Redesigning a minibinder for a putative NAD(P)H nitroreductase

The target was a putative NAD(P)H nitroreductase from Actinomycetes.

Target sequence: MDVMTAILTRRSVHTLRAPAPSDAEFTYLLKGAAAAPDHGGLRPWRWIMLRDTALEELGARLAAEADPGSRRRGADTTVPLKAVLVFSPTAEHRVPEWEQLAAASSVAYGLMLLLHARGFGSIWRTGRLCESPGARELLGVGPGERLLGALDIGTPEASVRPARRSRPDVSGRVQRLRPRRAAGAVGAADG

Starting binder sequence: VDSDEIFRVLEEILESNSDPEHFLRFYRFIKDTGDFEELSPEEKARFFAMYAEWLAEQAAAAAAR

A model of the two together, with the target as the first chain:
């Protein structure tokens, strides 16, 4: 699958079944995704694989924290794999934290493309999981680390037939800079 | 390419699945990425031999039922 086709056919897949990639296959794909730009080579991320009873425990902790009558559930525990992304920046480094965050996000997106090209579906979840004290405790999230969410990963249902997405309109998002002469603002208008 | 890693993944696919489609998806992926091309002729032969052996095991299991 070429890169343009992967980008235009990848979808957030909400219904995911077994199989999911094994830990070995996930690691194999992650090694490809880890080639993303990463200033300083810091790899400011780690992945925690949740399956079976670990998923149930995460779900129980999120459910215990939900407000009564909440319209949103906790983590989806029916997926075959939840791969949690932990942002693990190097503190006080010459590479600022926002560049480290960009590196972690780039790895996650690259992995989603590779999972899709391999024949898996995924969806990146960032909701209440990222703010959950129970999830942080279960997952061993340390000081200075953050949950960037999780990928729910599995096999898409065969009845789903996604078309290629239309390419978004990017008009107004690209500007060629046309600087004026430096001898003061011509026309004296500010603004 | 790390061939030991490819063979570990193949082993896990064949051990955990009864549907040949999972092998075919993995094979197509590593062929498209060029990782399969980087295998030696002996490694390519081993790759298909593992699949052929797995198919024979599936057929023998079906016949025993």

All structures and effects described here come from computer prediction, and none was measured.

1. The first mutant changed the binder's Glu5 to Trp and Phe29 to Leu, and predicted binding was far weaker. Glu5, on the first helix, had formed a salt bridge with the target's Lys31. Phe29, on the second, had nestled among the target's Tyr28, Leu29, Leu114, Ala117 and Arg118. The mutant could not be placed reliably. Leucine may have underfilled that largely nonpolar patch, or tryptophan may have been too bulky. The starting design remained the baseline.

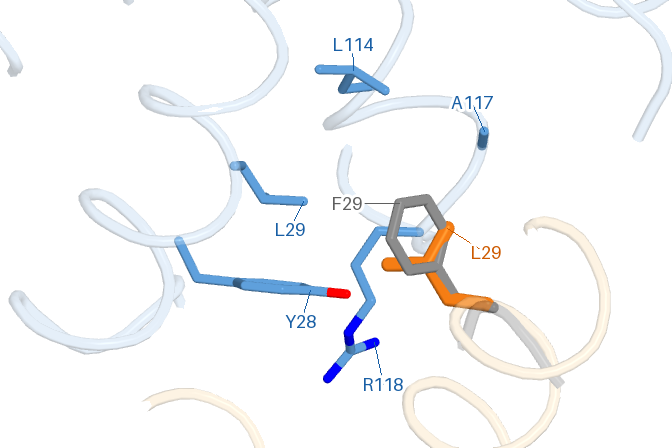
Phe29 to Leu, overlaid on the earlier pose, with the old side chain in gray, the new one in orange and target Tyr28, Leu29, Leu114, Ala117 and Arg118 in blue. Each close-up shows one of several predicted models, with close polar atoms joined by dashes; the text follows the consensus of the predictions, so the two can differ.

2. Glu5 to Arg with Arg25 to Glu was expected to hurt badly, and was dropped. No dependable pose emerged, but charge offers a possible explanation: the mutation at position 5 replaced a salt bridge partner of the target's Lys31 with a side chain likely to repel it. The binder's Arg25, on the second helix, had only grazed target Arg118, Gly119 and Thr155.

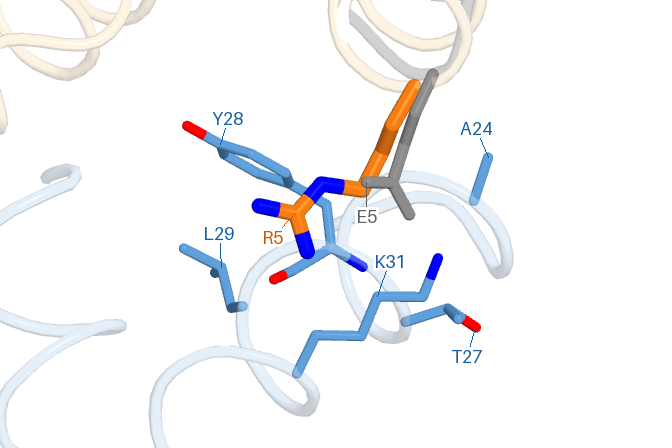
Glu5 to Arg, overlaid on the earlier pose, with target Ala24, Thr27, Tyr28 and Lys31.

3. Glu5 to Leu and Arg25 to Met were together predicted to strengthen binding, and this mutant became the baseline. Leu5 gave up the salt bridge but lay against Ala24, Thr27 and Tyr28, a stretch of target helix whose methyl groups and ring plausibly suit leucine. The binder's Asp2 took over the pairing with Lys31. Met25 made only glancing contact, though it removed a positive charge near target Arg118. The binder's His22 also gained a hydrogen bond to Arg118, and its Asp19 reached target Pro19.

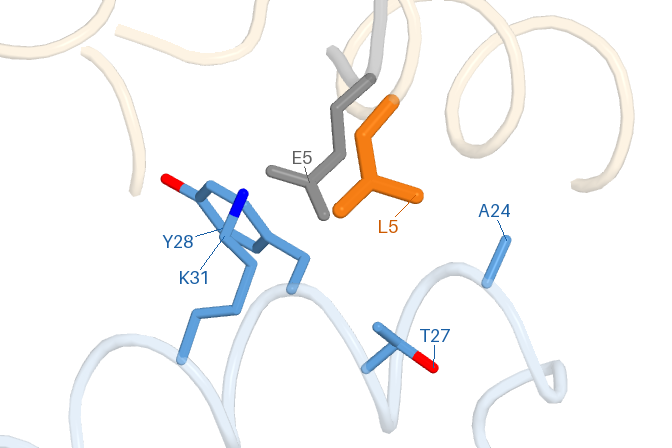
Glu5 to Leu, with target Ala24, Thr27, Tyr28 and Lys31.

4. Combining Arg8 to Val, Met25 to Glu, Phe26 to Trp and Thr33 to Met was predicted to destabilize the complex, so none was kept. Val8 still touched the target's Ala24, while the binder's new Glu25 and Met33 stayed marginal. Trp26 retained Phe26's contacts with target Tyr28 and Arg118 but lost the one with target Glu25. The binder's Asp19 and His22 both left Pro19, and His22 lost its hydrogen bond to Arg118. Perhaps the larger ring nudged the second helix, although any of the mutations could have contributed.

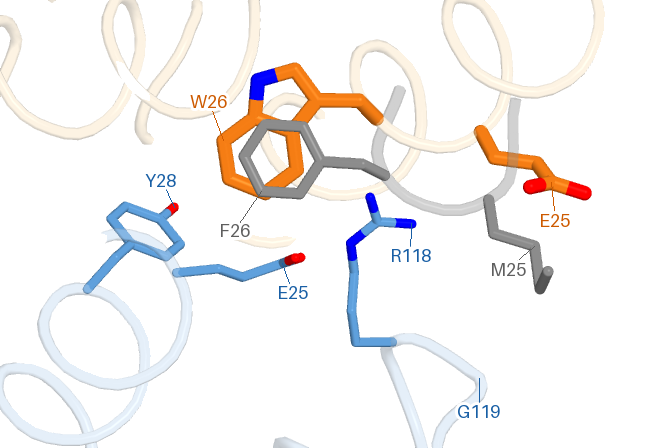
Phe26 to Trp and Met25 to Glu, with target Glu25, Tyr28, Arg118 and Gly119.

5. With Glu12 to Lys and Phe29 to Met, predicted binding was much weaker, and the baseline stood. Glu12, on the first helix, had hydrogen bonded to the target's Ser22, and lysine cannot accept a hydrogen bond as a carboxylate can. Methionine, like leucine before it, lacks the broad ring that had sat between target Tyr28 and Arg118. Either loss might have mattered, but the pose was too uncertain to tell.

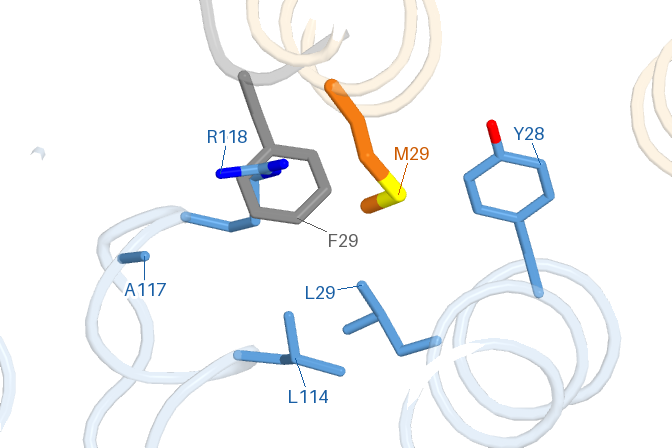
Phe29 to Met, with target Tyr28, Leu29, Ala117 and Arg118.

6. Arg8 to Lys plus His22 to Phe was predicted to be harmful and was set aside. Lys8 preserved the contact with target Ala24. His22, on the second helix, had touched the target's Pro19 and Phe120 and hydrogen bonded to Arg118 and Thr155, whereas Phe22 kept only Pro19. This partly polar corner may suit histidine better than a purely hydrocarbon ring. Elsewhere, the binder's Asp19 and Phe26 lost contacts, while Met25 and Asp35 gained some.

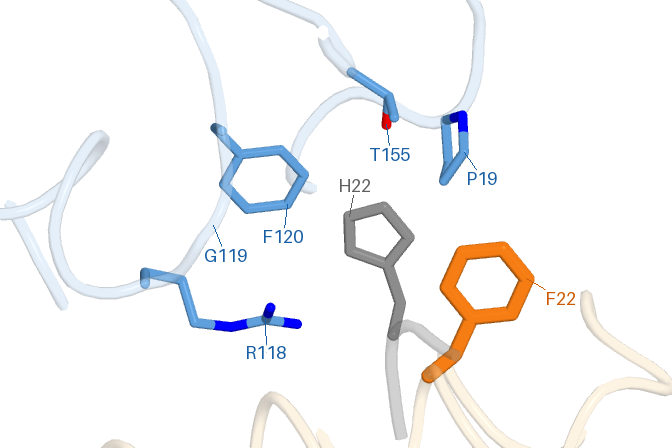
His22 to Phe, with target Pro19, Arg118, Phe120 and Thr155.

7. The next mutant carried Leu5 to Glu, Ser18 to Thr, His22 to Gly and Thr33 to Ile. It was predicted to weaken binding and was discarded. Glu5 recovered its salt bridge with target Lys31, but the binder's Asp2 lost its own, and position 5 no longer covered Ala24 and Thr27. Gly22, with no side chain, only brushed Arg118. Thr18 and Ile33 offered little contact, and the binder's Ile6 slipped off target Tyr28.

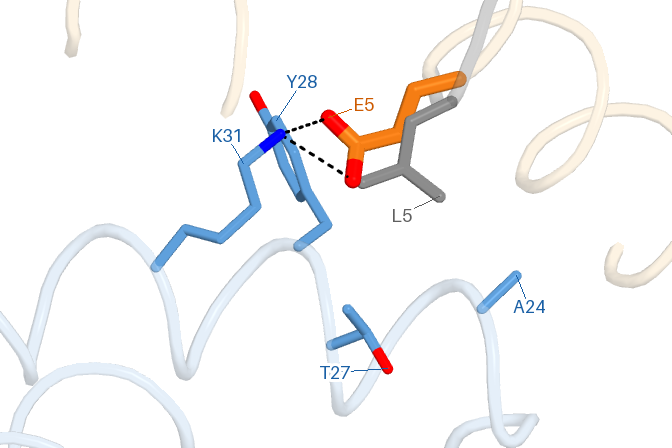
Leu5 to Glu, with target Ala24, Thr27, Tyr28 and Lys31.

8. Predicted binding fell sharply with Leu5 to Phe and Asp35 to Gly, leaving the baseline unchanged. No convincing pose was found. Phenylalanine, like tryptophan earlier, may have been too large for leucine's place on the target helix. However, glycine also removed the side chain of Asp35, a loop residue that had hydrogen bonded to target Tyr28, so size alone could not be blamed.

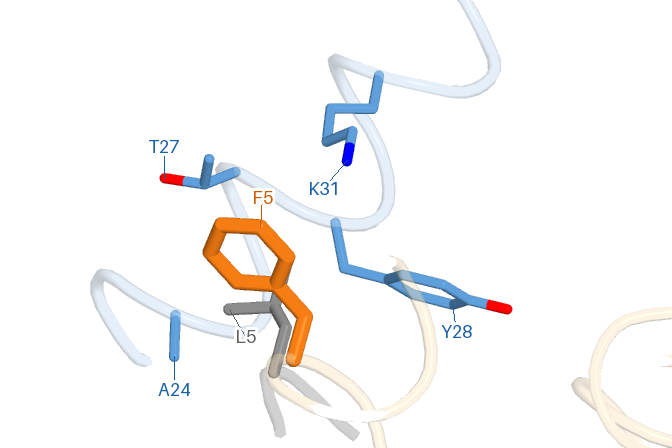
Leu5 to Phe, with target Ala24, Thr27, Tyr28 and Lys31.

9. His22 to Gly, paired with Met25 to Arg, was expected to hurt and was not retained. Both new residues merely skimmed the target's Arg118. Glycine surrendered histidine's hydrogen bonds and its contacts with Pro19 and Phe120, and it also tends to loosen helices. Arginine brought a positive charge back near Arg118, which may have added to the cost.

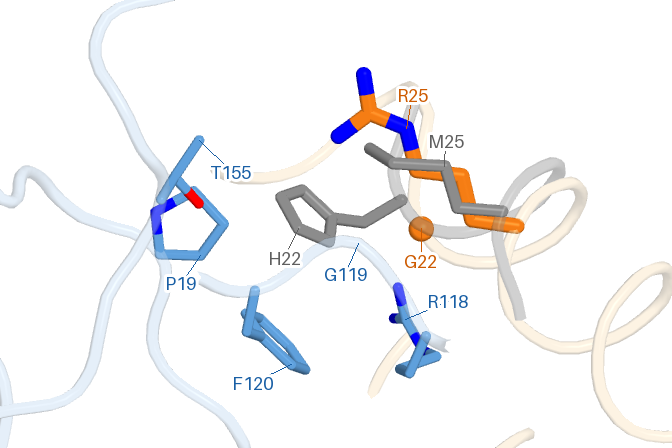
His22 to Gly and Met25 to Arg, with target Pro19, Arg118, Gly119, Phe120 and Thr155.

10. Val9 to His, Ser18 to Val, Met25 to Tyr and Asp32 to Trp were jointly predicted to destabilize the complex severely. The mutant had no trustworthy pose and was dropped. Val9 had rested against the target's Ala24 and Glu25, where a larger, polar ring might fit poorly. The other mutated residues had been at the fringe, near target Pro19, Arg118 and Met1, so their old contacts explained little.

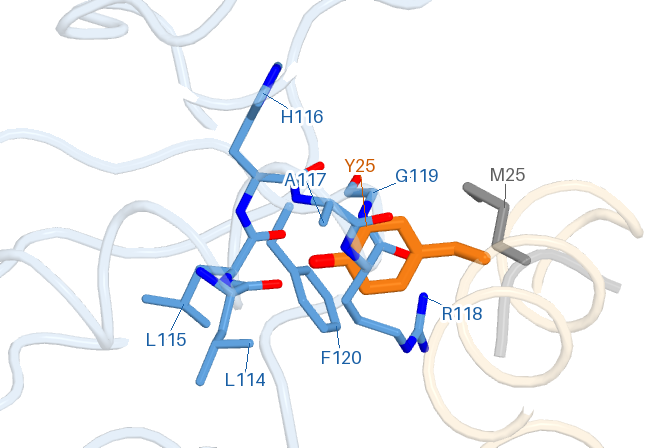
Met25 to Tyr, overlaid on the earlier pose, with target Ala117, Arg118, Gly119 and Phe120.

11. Ile6 to Val with Asp35 to Trp was predicted to be very harmful, and the baseline was kept. Both original residues had engaged the target's Tyr28, Ile6 through nonpolar contact and Asp35 through a hydrogen bond. The new pose was unreliable, but a shorter side chain at position 6 and the loss of the carboxylate at position 35 could each have loosened the hold on that tyrosine.

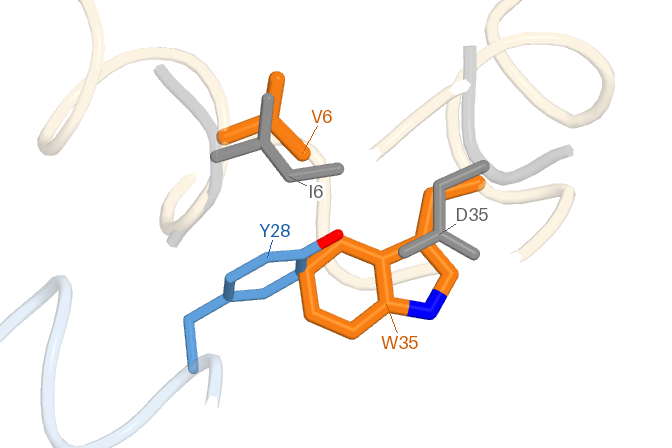
Asp35 to Trp and Ile6 to Val, overlaid on the earlier pose, with target Tyr28.

12. Predicted binding was stronger with Glu12 to Asp and Ser16 to Gln, and both entered the baseline. Asp12 kept the hydrogen bond to target Ser22 and also settled against that residue, suggesting that the shorter acid fitted more snugly. Gln16 lightly touched Ser22, where Ser16 had made no lasting contact. The binder's Met25 moved against Gly119. Meanwhile Asp19 left target Pro19, and His22 lost both Phe120 and its hydrogen bond to Arg118, so those interactions appeared dispensable.

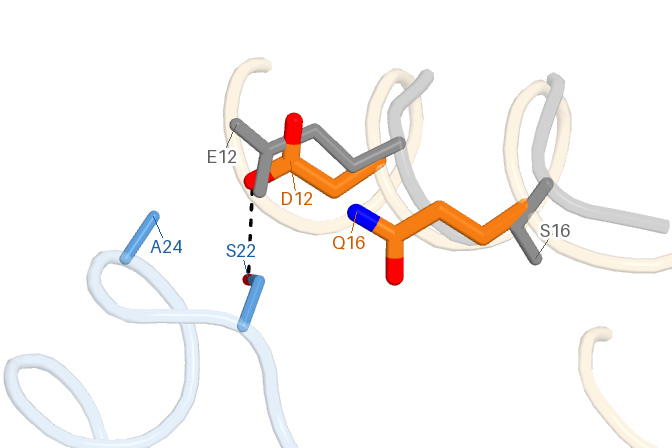
Glu12 to Asp and Ser16 to Gln, with target Ser22 and Ala24.

13. Leu5 to Glu and His22 to Gly, now without other mutations, were predicted to weaken binding and were not carried forward. Again Glu5 paired with the target's Lys31 at the expense of the binder's Asp2, and gave up Ala24 and Thr27. Gly22 lost Pro19, and Met25 came away from Gly119. Leucine with Asp2 probably serves this patch better, since together they provide both nonpolar contact and a salt bridge, though the glycine's share of the effect remained unknown.

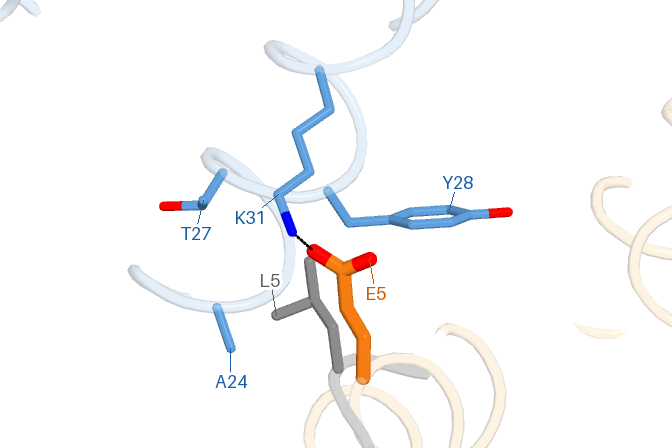
Leu5 to Glu, with target Ala24, Thr27, Tyr28 and Lys31.

14. A mutant with Val9 to His, Asp12 to Asn, His22 to Gln and Phe26 to Trp had far weaker predicted binding and was rejected. It could not be positioned with confidence. All the replaced residues had contacted the target: Val9 at Ala24 and Glu25, Asp12 at Ser22, His22 at Pro19, and Phe26 at Tyr28 and Arg118. Added bulk at positions 9 and 26, or the missing charge at 12, may have been responsible.

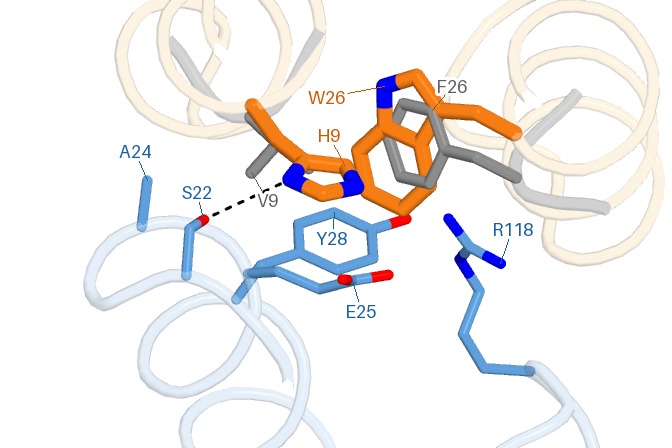
Val9 to His and Phe26 to Trp, with target Ala24, Glu25, Tyr28 and Arg118.

15. Leu5 to Asn, Asp12 to Gln, Met25 to Phe and Phe26 to Ala were expected to hurt greatly, so the baseline held. With no credible pose, only the old contacts offered clues. Asparagine is polar and alanine is small, so both probably removed nonpolar cover from the target's Tyr28. Gln12 replaced the acid beside Ser22, and Phe25 introduced a rigid ring where methionine had met Gly119.

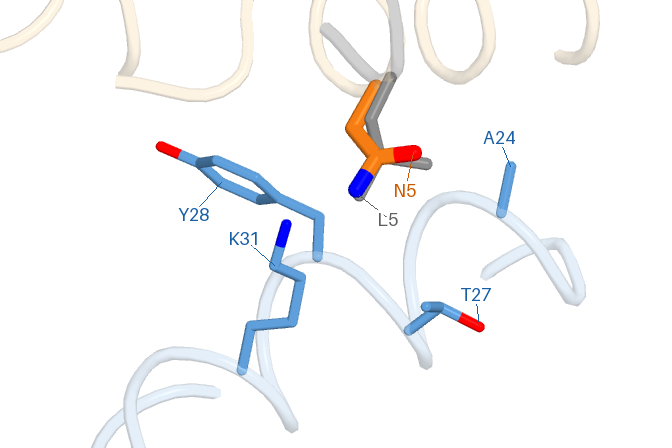
Leu5 to Asn, overlaid on the earlier pose, with target Ala24, Thr27, Tyr28 and Lys31.

16. Phe7 to Leu, Ile30 to Leu, Glu37 to Asp and Ala52 to Glu were predicted to stabilize the complex, and all were kept. Only position 30, on the second helix, touched the target, with leucine meeting Tyr28 as isoleucine had. Positions 7 (first helix), 37 (a loop) and 52 (third helix) made no persistent target contact before or after. The contacts did not explain the gain, which might reflect a subtle change in the binder's own fold.

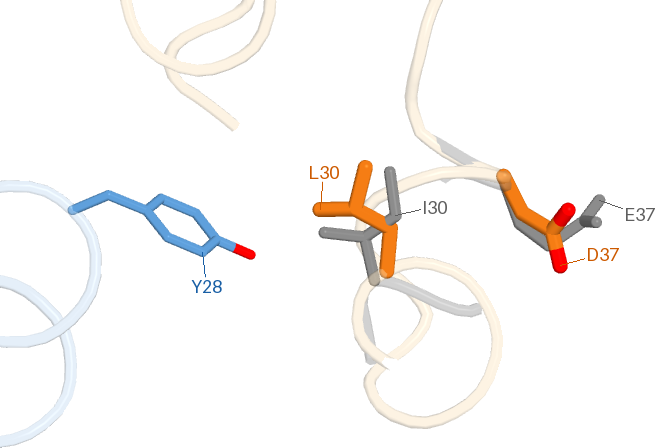
Ile30 to Leu and Glu37 to Asp, with target Tyr28.

That last mutant was the best design overall, with a confidently modelled interface and far stronger predicted binding than the start. It carried Glu5 to Leu, Phe7 to Leu, Glu12 to Asp, Ser16 to Gln, Arg25 to Met, Ile30 to Leu, Glu37 to Asp and Ala52 to Glu.

Final binder sequence: VDSDLILRVLEDILEQNSDPEHFLMFYRFLKDTGDFDELSPEEKARFFAMYEEWLAEQAAAAAAR

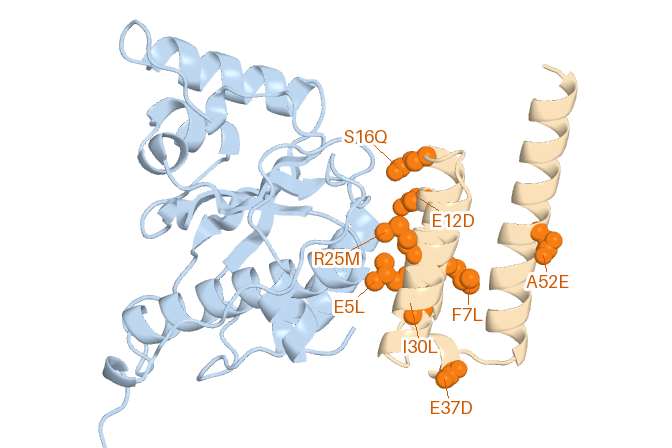
The final complex, with the target in pale blue, the binder in pale orange and side chains that differ from the start as orange spheres.

The predictions favor a binder that surrounds the target's Tyr28 with nonpolar side chains: aliphatic ones at positions 5, 6 and 30, and phenylalanines at 26 and 29. Those rings also reach target Arg118, and Phe29 extends to Leu29 and Ala117. A compact valine at 9 covers target Ala24 and Glu25, with the binder's Arg8 alongside. Around this center, the favored design has acids with specific target partners: Asp2 for Lys31, Asp12 for Ser22 and Asp35 for Tyr28. At the edge, histidine at 22 meets Pro19 and methionine at 25 meets Gly119.

Because mutations always came in groups, the warnings for individual positions are inferences. The predictions argue against aromatic, charged or polar replacements for Leu5, a bulky polar residue at 9, and resizing either Phe26 or Phe29. They also disfavor giving up the acids at 12 and 35, replacing His22, or putting a charge or an aromatic ring at 25.